Edits to an antibody Fv against a bacterial acylphosphatase

Acylphosphatase target: MATTRAHIVVSGRVQGVFYRYSAVEEATRLGLSGWVKNLRDGRVEAVAEGERDAVERFVEWCRRGPPSAHVEKLDVDWEAPTGEFRGFETRY

Starting Fv: VH: QVQLQESGPELVKPGASVKISCKASGYTFTSYLMSWVKQSNGKSLEWIGIINAKDGVTNYNQKFKGKATLTVDQASSTAYMQLNSLTSEDSAVYYCVRMDELDDALDYWGQGTTLTVSS VL: DIVLTQSPSSIYASLGERVTLTCKASQDVIKGLNWFQQKPGKSPKTLIYRIDILMDGVPSRFSGGGSGQDYSLTISSLEFEDIGIYYCLQASALPLTFGGGTRLEIK

Here is the predicted structure of the unmutated complex.
């Protein structure tokens, strides 16, 4: 039961399609902590931390996004977990 | 100067439909979302749904699915809400509200459209 | 759904008095918290977004704060033009939800 952390950047038509709201729902369902935010350049950024299997499932969800999204690129960097987050939230 | 101008008051019979318009000016219409809000009895507020003015993508409050349909016309910078199968419970003031997704702000409100459903 | 509870439902205060309105959320961590004012017979006007950021043109006597489940709007010195109903709104989760409002009146 290894804990891991992913830093995720999603490119494409990913804002205005309720991506952040859906990401919070999905990450919460998976028991993950971290955050998601819209970047001013049109991308979506997230950090997800938790059980490795759950983080991997969240990354795969991010590759597709909600039904109205069109993901063109997904950048993932795996990082050391910090334990700093209590739940999964929207940031600004 | 951002302005949202809604269509005028409506008096309709039960079972009818109504289409409320919200004409936007003073900003780039396709760069924002448009939210719709119901205010009952001059106080109770309920979110109806959001539409992306750029591509018409919507998200509805489950309570209003089947009741409300949101559309946009980019050429006229106008958002629309159609309400179907009206009952007296639909009597309320309806607002369009611009939403800035980057800040999660409902920042500018229309003047409101009063809907009265009466037999 | 996230429930927002505003208390008290009415506040009576004197001109120049400091007034604090509260908004309590049913869940932690609401970052998309808005405050708006509705004067009698008028459409709403948003005062604050993201908990504590004032909209342009809003007088500096207004301020917002809070974290977790507990949020507040403060008017440092009440003016007659501040009479109306104040609502909180969360836009961090769908469906968007509103508080029940606090009516502010002059004693």
């Amino acid at each position: 039961m290894a804990t891991t952390r992913a830093h995720i950047v999603v490119s494409g038509r990913v804002q205005g399609v309720f991506y952040r709201y859906s990401a919070v729902e999905e990450a919460t369902r998976l028991g993950l902590s971290g955050w998601v935010k819209n970047l001013r350049d049109g991308r979506v950024e997230a950090v997800a931390e938790g059980e490795r299997d759950a983080v991997e499932r969240f990354v795969e969800w991010c590759r597709r996004g909600p039904p109205s999204a069109h993901v063109e690129k997904l950048d993932v960097d795996w990082e050391a977990p910090t334990g700093e987050f209590r739940g999964f939230e929207t940031r600004y | 100067q951002v302005q949202l101008q809604e269509s005028g008051p409506e008096l309709v019979k039960p079972g009818a439909s109504v289409k409320i318009s919200c004409k936007a000016s003073g900003y780039t219409f396709t760069s924002y979302l448009m939210s719709w809000v119901k205010q009952s009895n001059g106080k109770s507020l309920e979110w109806i749904g959001i539409i992306n003015a750029k591509d018409g993508v919507t998200n509805y409050n489950q309570k209003f699915k089947g009741k409300a349909t949101l559309t946009v016309d980019q050429a006229s910078s106008t958002a629309y809400m159609q309400l179907n199968s009206l009952t007296s419970e639909d009597s309320a003031v309806y607002y369009c509200v611009r939403m800035d997704e980057l800040d999660d702000a409902l920042d500018y409100w229309g003047q409101g459209t009063t809907l009265t459903v009466s037999s | 759904d996230i429930v927002l509870t505003q208390s008290p439902s009415s506040i009576y205060a004197s001109l120049g008095e400091r007034v604090t309105l509260t908004c309590k959320a049913s869940q932690d961590v609401i970052k998309g918290l808005n405050w708006f004012q509705q004067k009698p017979g008028k459409s709403p006007k948003t005062l604050i977004y993201r908990i504590d950021i004032l909209m342009d043109g809003v007088p500096s006597r207004f301020s917002g704060g809070g974290s977790g489940q507990d949020y507040s709007l403060t008017i440092s010195s009440l003016e007659f033009e501040d009479i109306g109903i104040y609502y909180c709104l969360q836009a961090s989760a769908l469906p968007l939800t509103f508080g029940g409002g606090t009516r502010l009146e002059i004693k």

The site comprised the target's loop residues Arg13, Gln15 to Phe18, Ser68, Arg86 and Tyr92, helix residues Arg20 and Tyr21, and strand residues Asn38, Glu89 and Thr90. Antibody residues are labelled VH or VL and numbered sequentially along each chain; all others are the target's. All structures and binding outcomes were computed, and none was measured.

1. The first candidate combined VH N52D and VL G32D. VH Asn52 had packed against Gly16 and hydrogen-bonded to its backbone, while VL Gly32 grazed Tyr92. Against the starting design, the predicted advantage lay heavily with the start. No reliable binding pose emerged, so neither new carboxylate could be singled out.

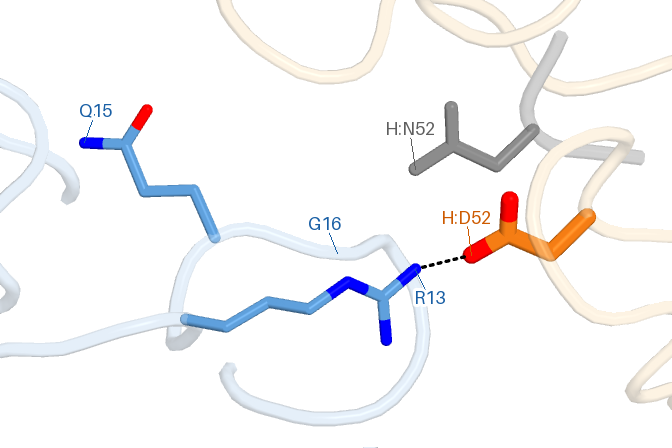
VH N52D near target Arg13, Gln15 and Gly16, with the old side chain gray, the new one orange and target residues blue. Throughout, dashed lines are the polar contacts of just the one model drawn; some don't hold up in repeat predictions, and the text doesn't count them.

2. VH V57N replaced a CDR-H2 valine resting on Phe18 and Ser68. The modelled grip was looser than before. The asparagine kept the Phe18 contact and hydrogen-bonded to Ser68, but VL Lys31 lost its salt bridge to Glu89. A nonpolar side chain probably suited the edge of Phe18 better.

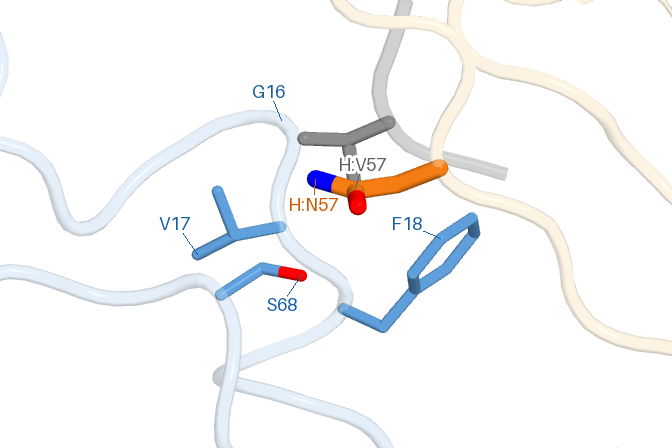
VH V57N with target Gly16, Val17, Phe18 and Ser68.

3. VL L94Y changed a CDR-L3 leucine that lay against Tyr21. This candidate behaved computationally as a severely compromised binder. It could not be placed confidently on the target, perhaps because the larger, rigid ring did not fit.

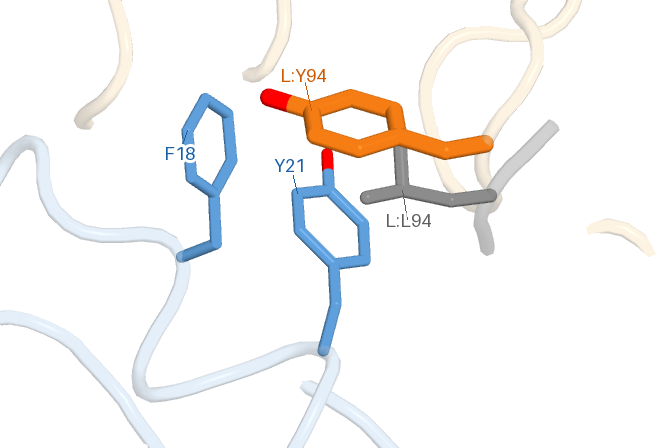
VL L94Y with target Phe18 and Tyr21.

4. VL L96F altered a leucine that scarcely reached Tyr21. With this edit, the Fv was predicted to grip more tightly than the starting design. The phenylalanine packed against Tyr21, and VH Leu33 and VL Leu94 gained contact with Phe18. The ring probably filled space that leucine had left open. The edit was carried forward.

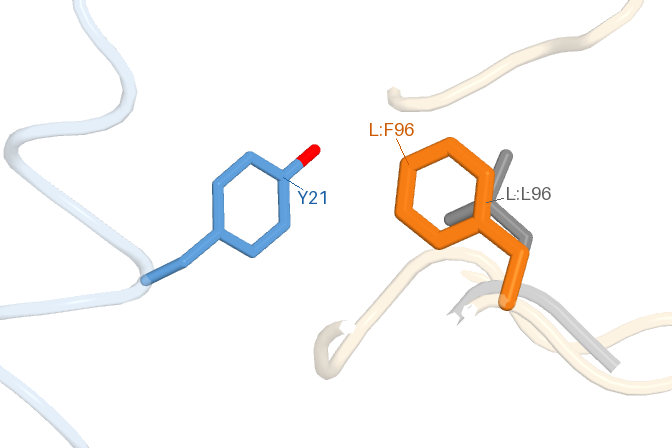
VL L96F with target Tyr21.

5. VL R50L and VL F96Y changed residues packed against Tyr92 and Tyr21, respectively. For predicted binding, the pair was detrimental. Both contacts persisted, and VL Tyr96 added a hydrogen bond to Tyr21. Burying a hydroxyl or removing the arginine may have been costly, but the effects were not separated.

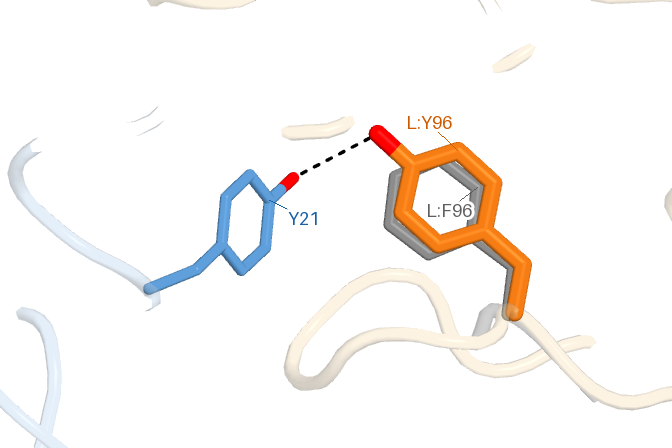
VL F96Y with target Tyr21.

6. VH E101N replaced a CDR-H3 glutamate that hydrogen-bonded to the Gly16 backbone and, through its own backbone, to Arg20. The modelled interface bound worse. Backbone bonds now ran to Arg20 and Asn38, but the Gly16 bond disappeared. The shorter, neutral side chain probably could not engage that loop as the carboxylate had.

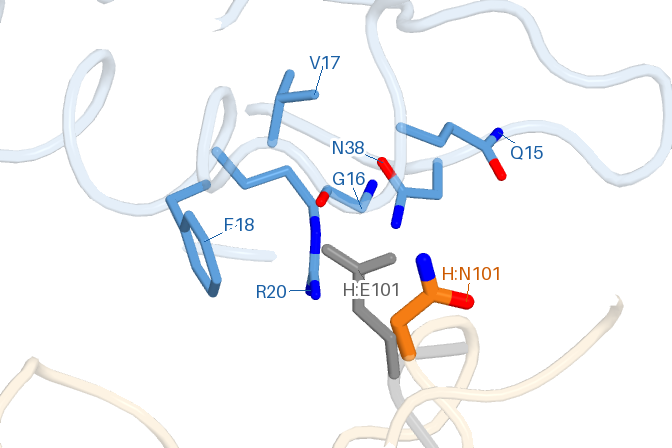
VH E101N with target Gln15 to Phe18, Arg20 and Asn38.

7. VH L33F and VL S92G altered a leucine on Phe18 and a serine that brushed Tyr21. The computed comparison strongly favored the best design so far. VH Phe33 contacted Gly16 and Phe18, VL Gly92 made only glancing contacts, and VL Ala91 lost its backbone hydrogen bond to Tyr21. Crowding by the ring or a more flexible CDR-L3 could have been responsible.

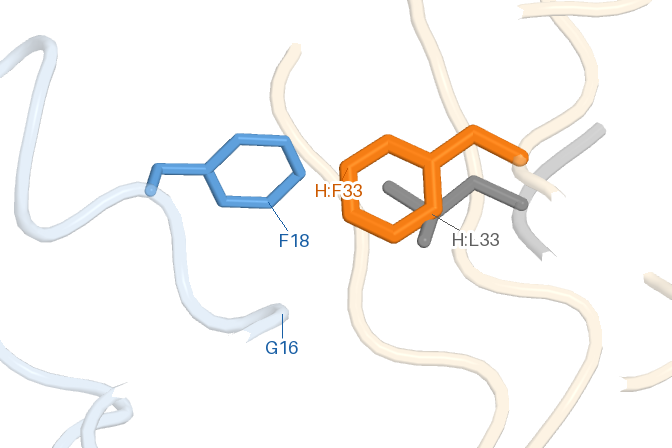
VH L33F with target Gly16 and Phe18.

8. VL A91Y and VL S92L changed an alanine whose backbone bonded to Tyr21 and the serine that grazed the same residue. The predicted grip was far looser than before. No dependable pose was found; two enlarged neighbors may have overfilled the space beside Tyr21.

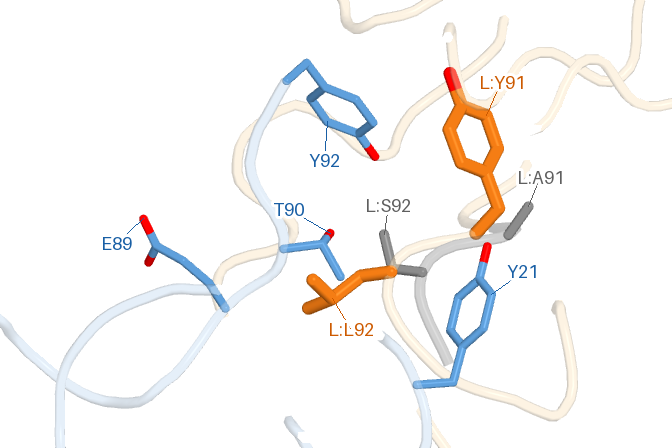
VL A91Y and VL S92L with target Tyr21, Glu89, Thr90 and Tyr92.

9. VH L102Q came with VL L94A. VH Leu102 had lightly touched Gln15, Asn38, Arg40 and Tyr92, and VL Leu94 had packed against Phe18 and Tyr21. The candidate was modelled as roughly equivalent to the best design so far and was not kept. VH Gln102 only grazed Tyr92, while VL Ala94 traded its packing for a backbone-to-backbone hydrogen bond with Tyr21. VH Met99 and VH Asp104 gained packing on Tyr21, so gains and losses may have balanced.

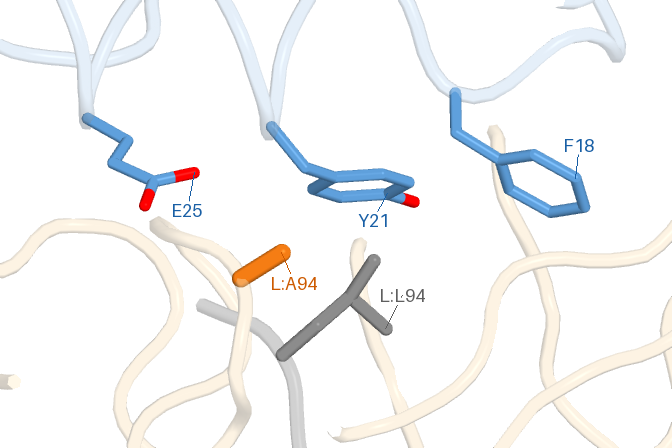
VL L94A with target Phe18, Tyr21 and Glu25.

10. VH D104L replaced an aspartate that formed a salt bridge with Arg20, hydrogen-bonded to Tyr21 and Tyr92, and packed against Tyr92. The edited Fv was expected to hold the target far more loosely than the best design so far. It had no convincing pose, plausibly because leucine could supply none of those polar interactions.

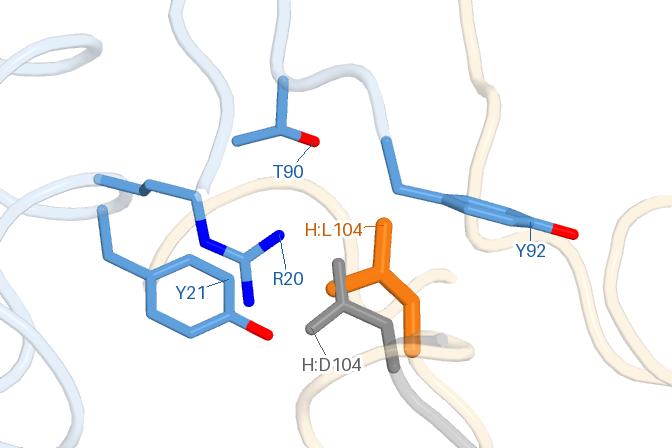
VH D104L with target Arg20, Tyr21, Thr90 and Tyr92.

11. VH L102Q alone changed the leucine lying loosely by Gln15, Asn38, Arg40 and Tyr92. Its predicted effect on binding was beneficial. The glutamine barely met Tyr92, but VH Met99 and VH Asp104 again packed against Tyr21, while a few VL contacts were lost. An amide probably suited these polar surroundings better. The edit was kept, and the comparison suggested that VL L94A had cancelled its benefit in candidate 9.

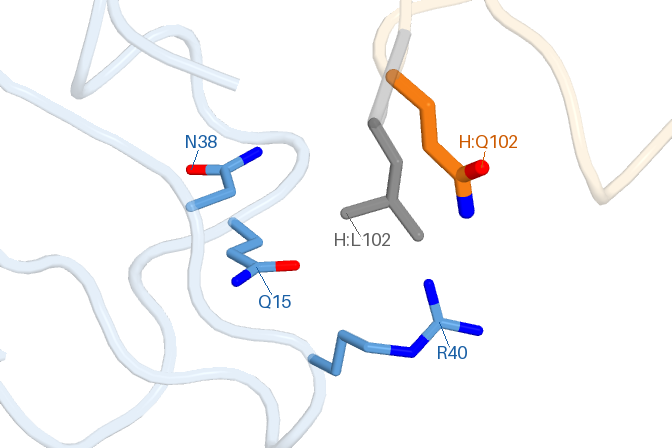
VH L102Q with target Gln15, Asn38 and Arg40.

12. VH Q102I replaced that glutamine, which only skimmed Tyr92. The computed interface bound much worse. Isoleucine brushed Asn38 and Tyr92, and VH Met99 lost contact with Tyr21. Like leucine, it put hydrocarbon in a polar neighborhood, and its branching near the backbone may also have strained CDR-H3.

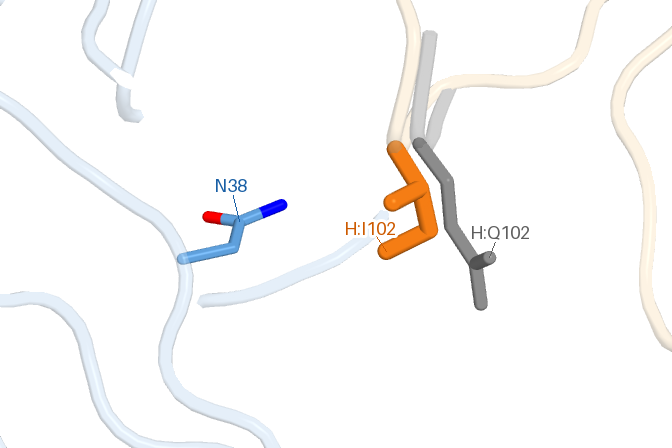
VH Q102I with target Asn38.

13. VL L94I exchanged the leucine on Tyr21 for its isomer. Against the best design so far, the prediction was about a tie. Isoleucine kept the Tyr21 packing, and VL Gln27 gained contact with Thr28. Either medium-sized aliphatic residue apparently served, and leucine was retained.

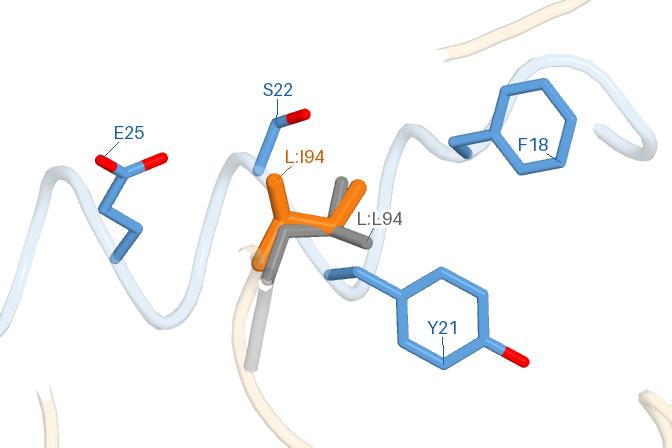
VL L94I with target Phe18, Tyr21, Ser22 and Glu25.

14. VH D104T changed the aspartate that paired with Arg20 and both bonded to and packed against Tyr21 and Tyr92. The expected grip was looser than before. Threonine kept only the Tyr92 interactions. As with leucine, the missing carboxylate was the likely cause.

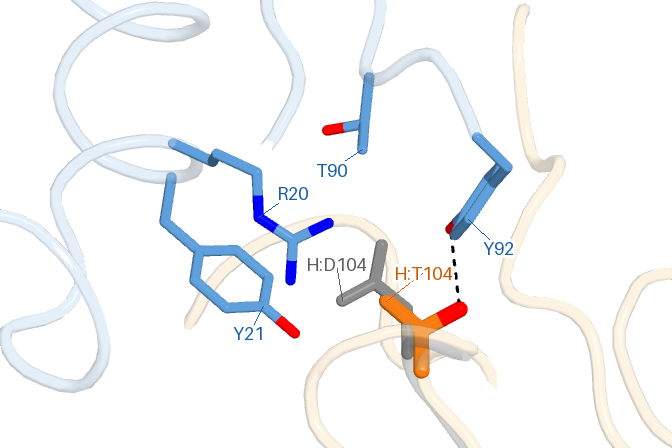
VH D104T with target Arg20, Tyr21, Thr90 and Tyr92.

15. VH D104S altered the same aspartate between Arg20, Tyr21 and Tyr92. In the prediction, this candidate was a greatly weakened binder. Serine also held only Tyr92, reinforcing the inference that a hydroxyl could not replace the charge. Its own contacts did not explain why it fared worse than threonine.

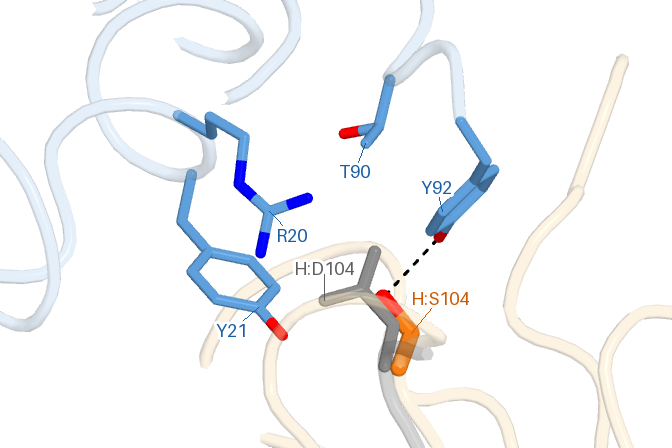
VH D104S with target Arg20, Tyr21, Thr90 and Tyr92.

16. VL A91W replaced an alanine that by now only grazed Tyr21. The resulting Fv was predicted to grip far less tightly than the best design so far. Tryptophan packed against Tyr21, and the contacts revealed no cause for the loss. Together with candidate 8, this suggested little room for a large ring here.

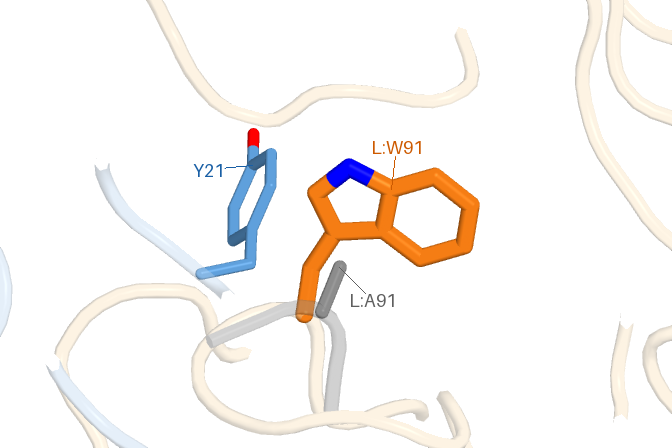
VL A91W with target Tyr21.

17. VH S31N and VH D55Y changed a serine without steady target contact and an aspartate salt-bridged to Arg13. Together they were beneficial for modelled binding. VH Asn31 likewise made no steady contact, VH Tyr55 packed against Arg13, and VH Gln102 gained a hydrogen bond to Gln15. Aromatic rings can stack favorably on arginine, which may explain the gain, although neither edit was tried alone. Both were carried forward.

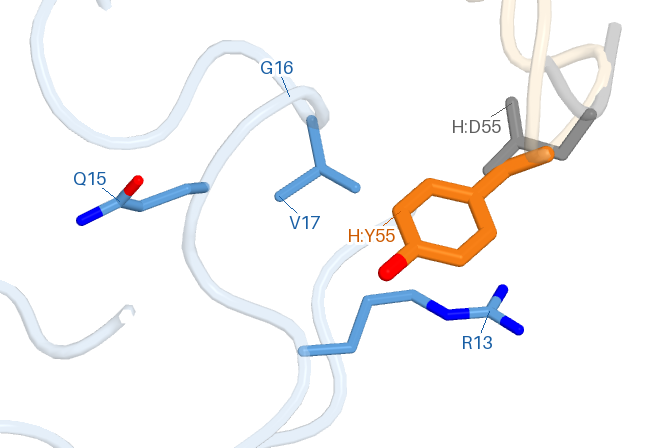
VH D55Y with target Arg13, Gln15, Gly16 and Val17.

18. VH T58V and VL G32F altered residues that lightly touched Phe18 and Tyr92, respectively. The predicted interface bound far worse. VH Val58 remained marginal, while VL Phe32 packed against Thr90, Arg91 and Tyr92. VH Glu101 traded its backbone bond to Arg20 for a salt bridge, and VH Asp104 lost its Tyr92 hydrogen bond and Tyr21 packing. The ring may have disturbed this network, but its effect was not isolated.

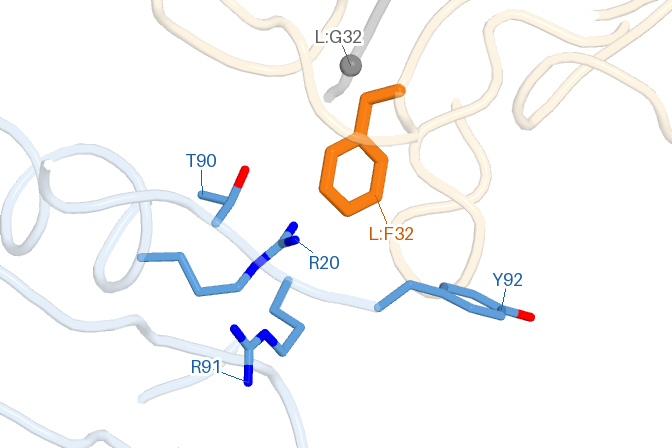
VL G32F with target Arg20, Thr90, Arg91 and Tyr92.

Candidate 17 was the best overall, carrying VH S31N, VH D55Y, VH L102Q and VL L96F. It had a confidently modelled interface and was predicted to bind far better than the start.

Final Fv: VH: QVQLQESGPELVKPGASVKISCKASGYTFTNYLMSWVKQSNGKSLEWIGIINAKYGVTNYNQKFKGKATLTVDQASSTAYMQLNSLTSEDSAVYYCVRMDEQDDALDYWGQGTTLTVSS VL: DIVLTQSPSSIYASLGERVTLTCKASQDVIKGLNWFQQKPGKSPKTLIYRIDILMDGVPSRFSGGGSGQDYSLTISSLEFEDIGIYYCLQASALPFTFGGGTRLEIK

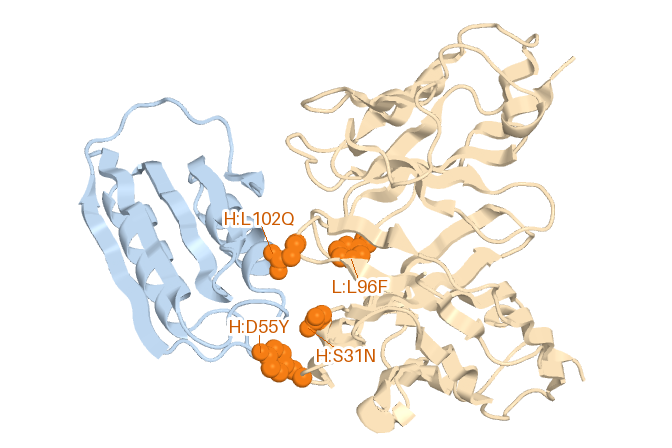
The final complex, with the target pale blue, the Fv pale orange and side chains differing from the start as orange spheres.

The predictions favored a binder that combined polar anchors with closely fitted nonpolar packing. The clearest anchor was the VH Asp104 carboxylate among target Arg20, Tyr21 and Tyr92, with VH Glu101 and VH Asn52 bonding to the Gly16 backbone. Glutamine was preferred at VH 102, near Gln15. Target Phe18 was covered by VH Leu33, VH Ile50, VH Val57 and VH Asn59, while Tyr21 favored phenylalanine at VL 96 and leucine or isoleucine at VL 94. Tyrosine at VH 55, alongside VH S31N, suited Arg13.

The predictions argued against removing the acids at VH 101 and VH 104, placing asparagine at VH 57 or an aliphatic residue at VH 102, and putting large rings at VL 91 or VL 94. Edits at VL Gly32 and VH Leu33 fared badly too, though only in pairs. An added contact or hydrogen bond did not by itself improve predicted binding.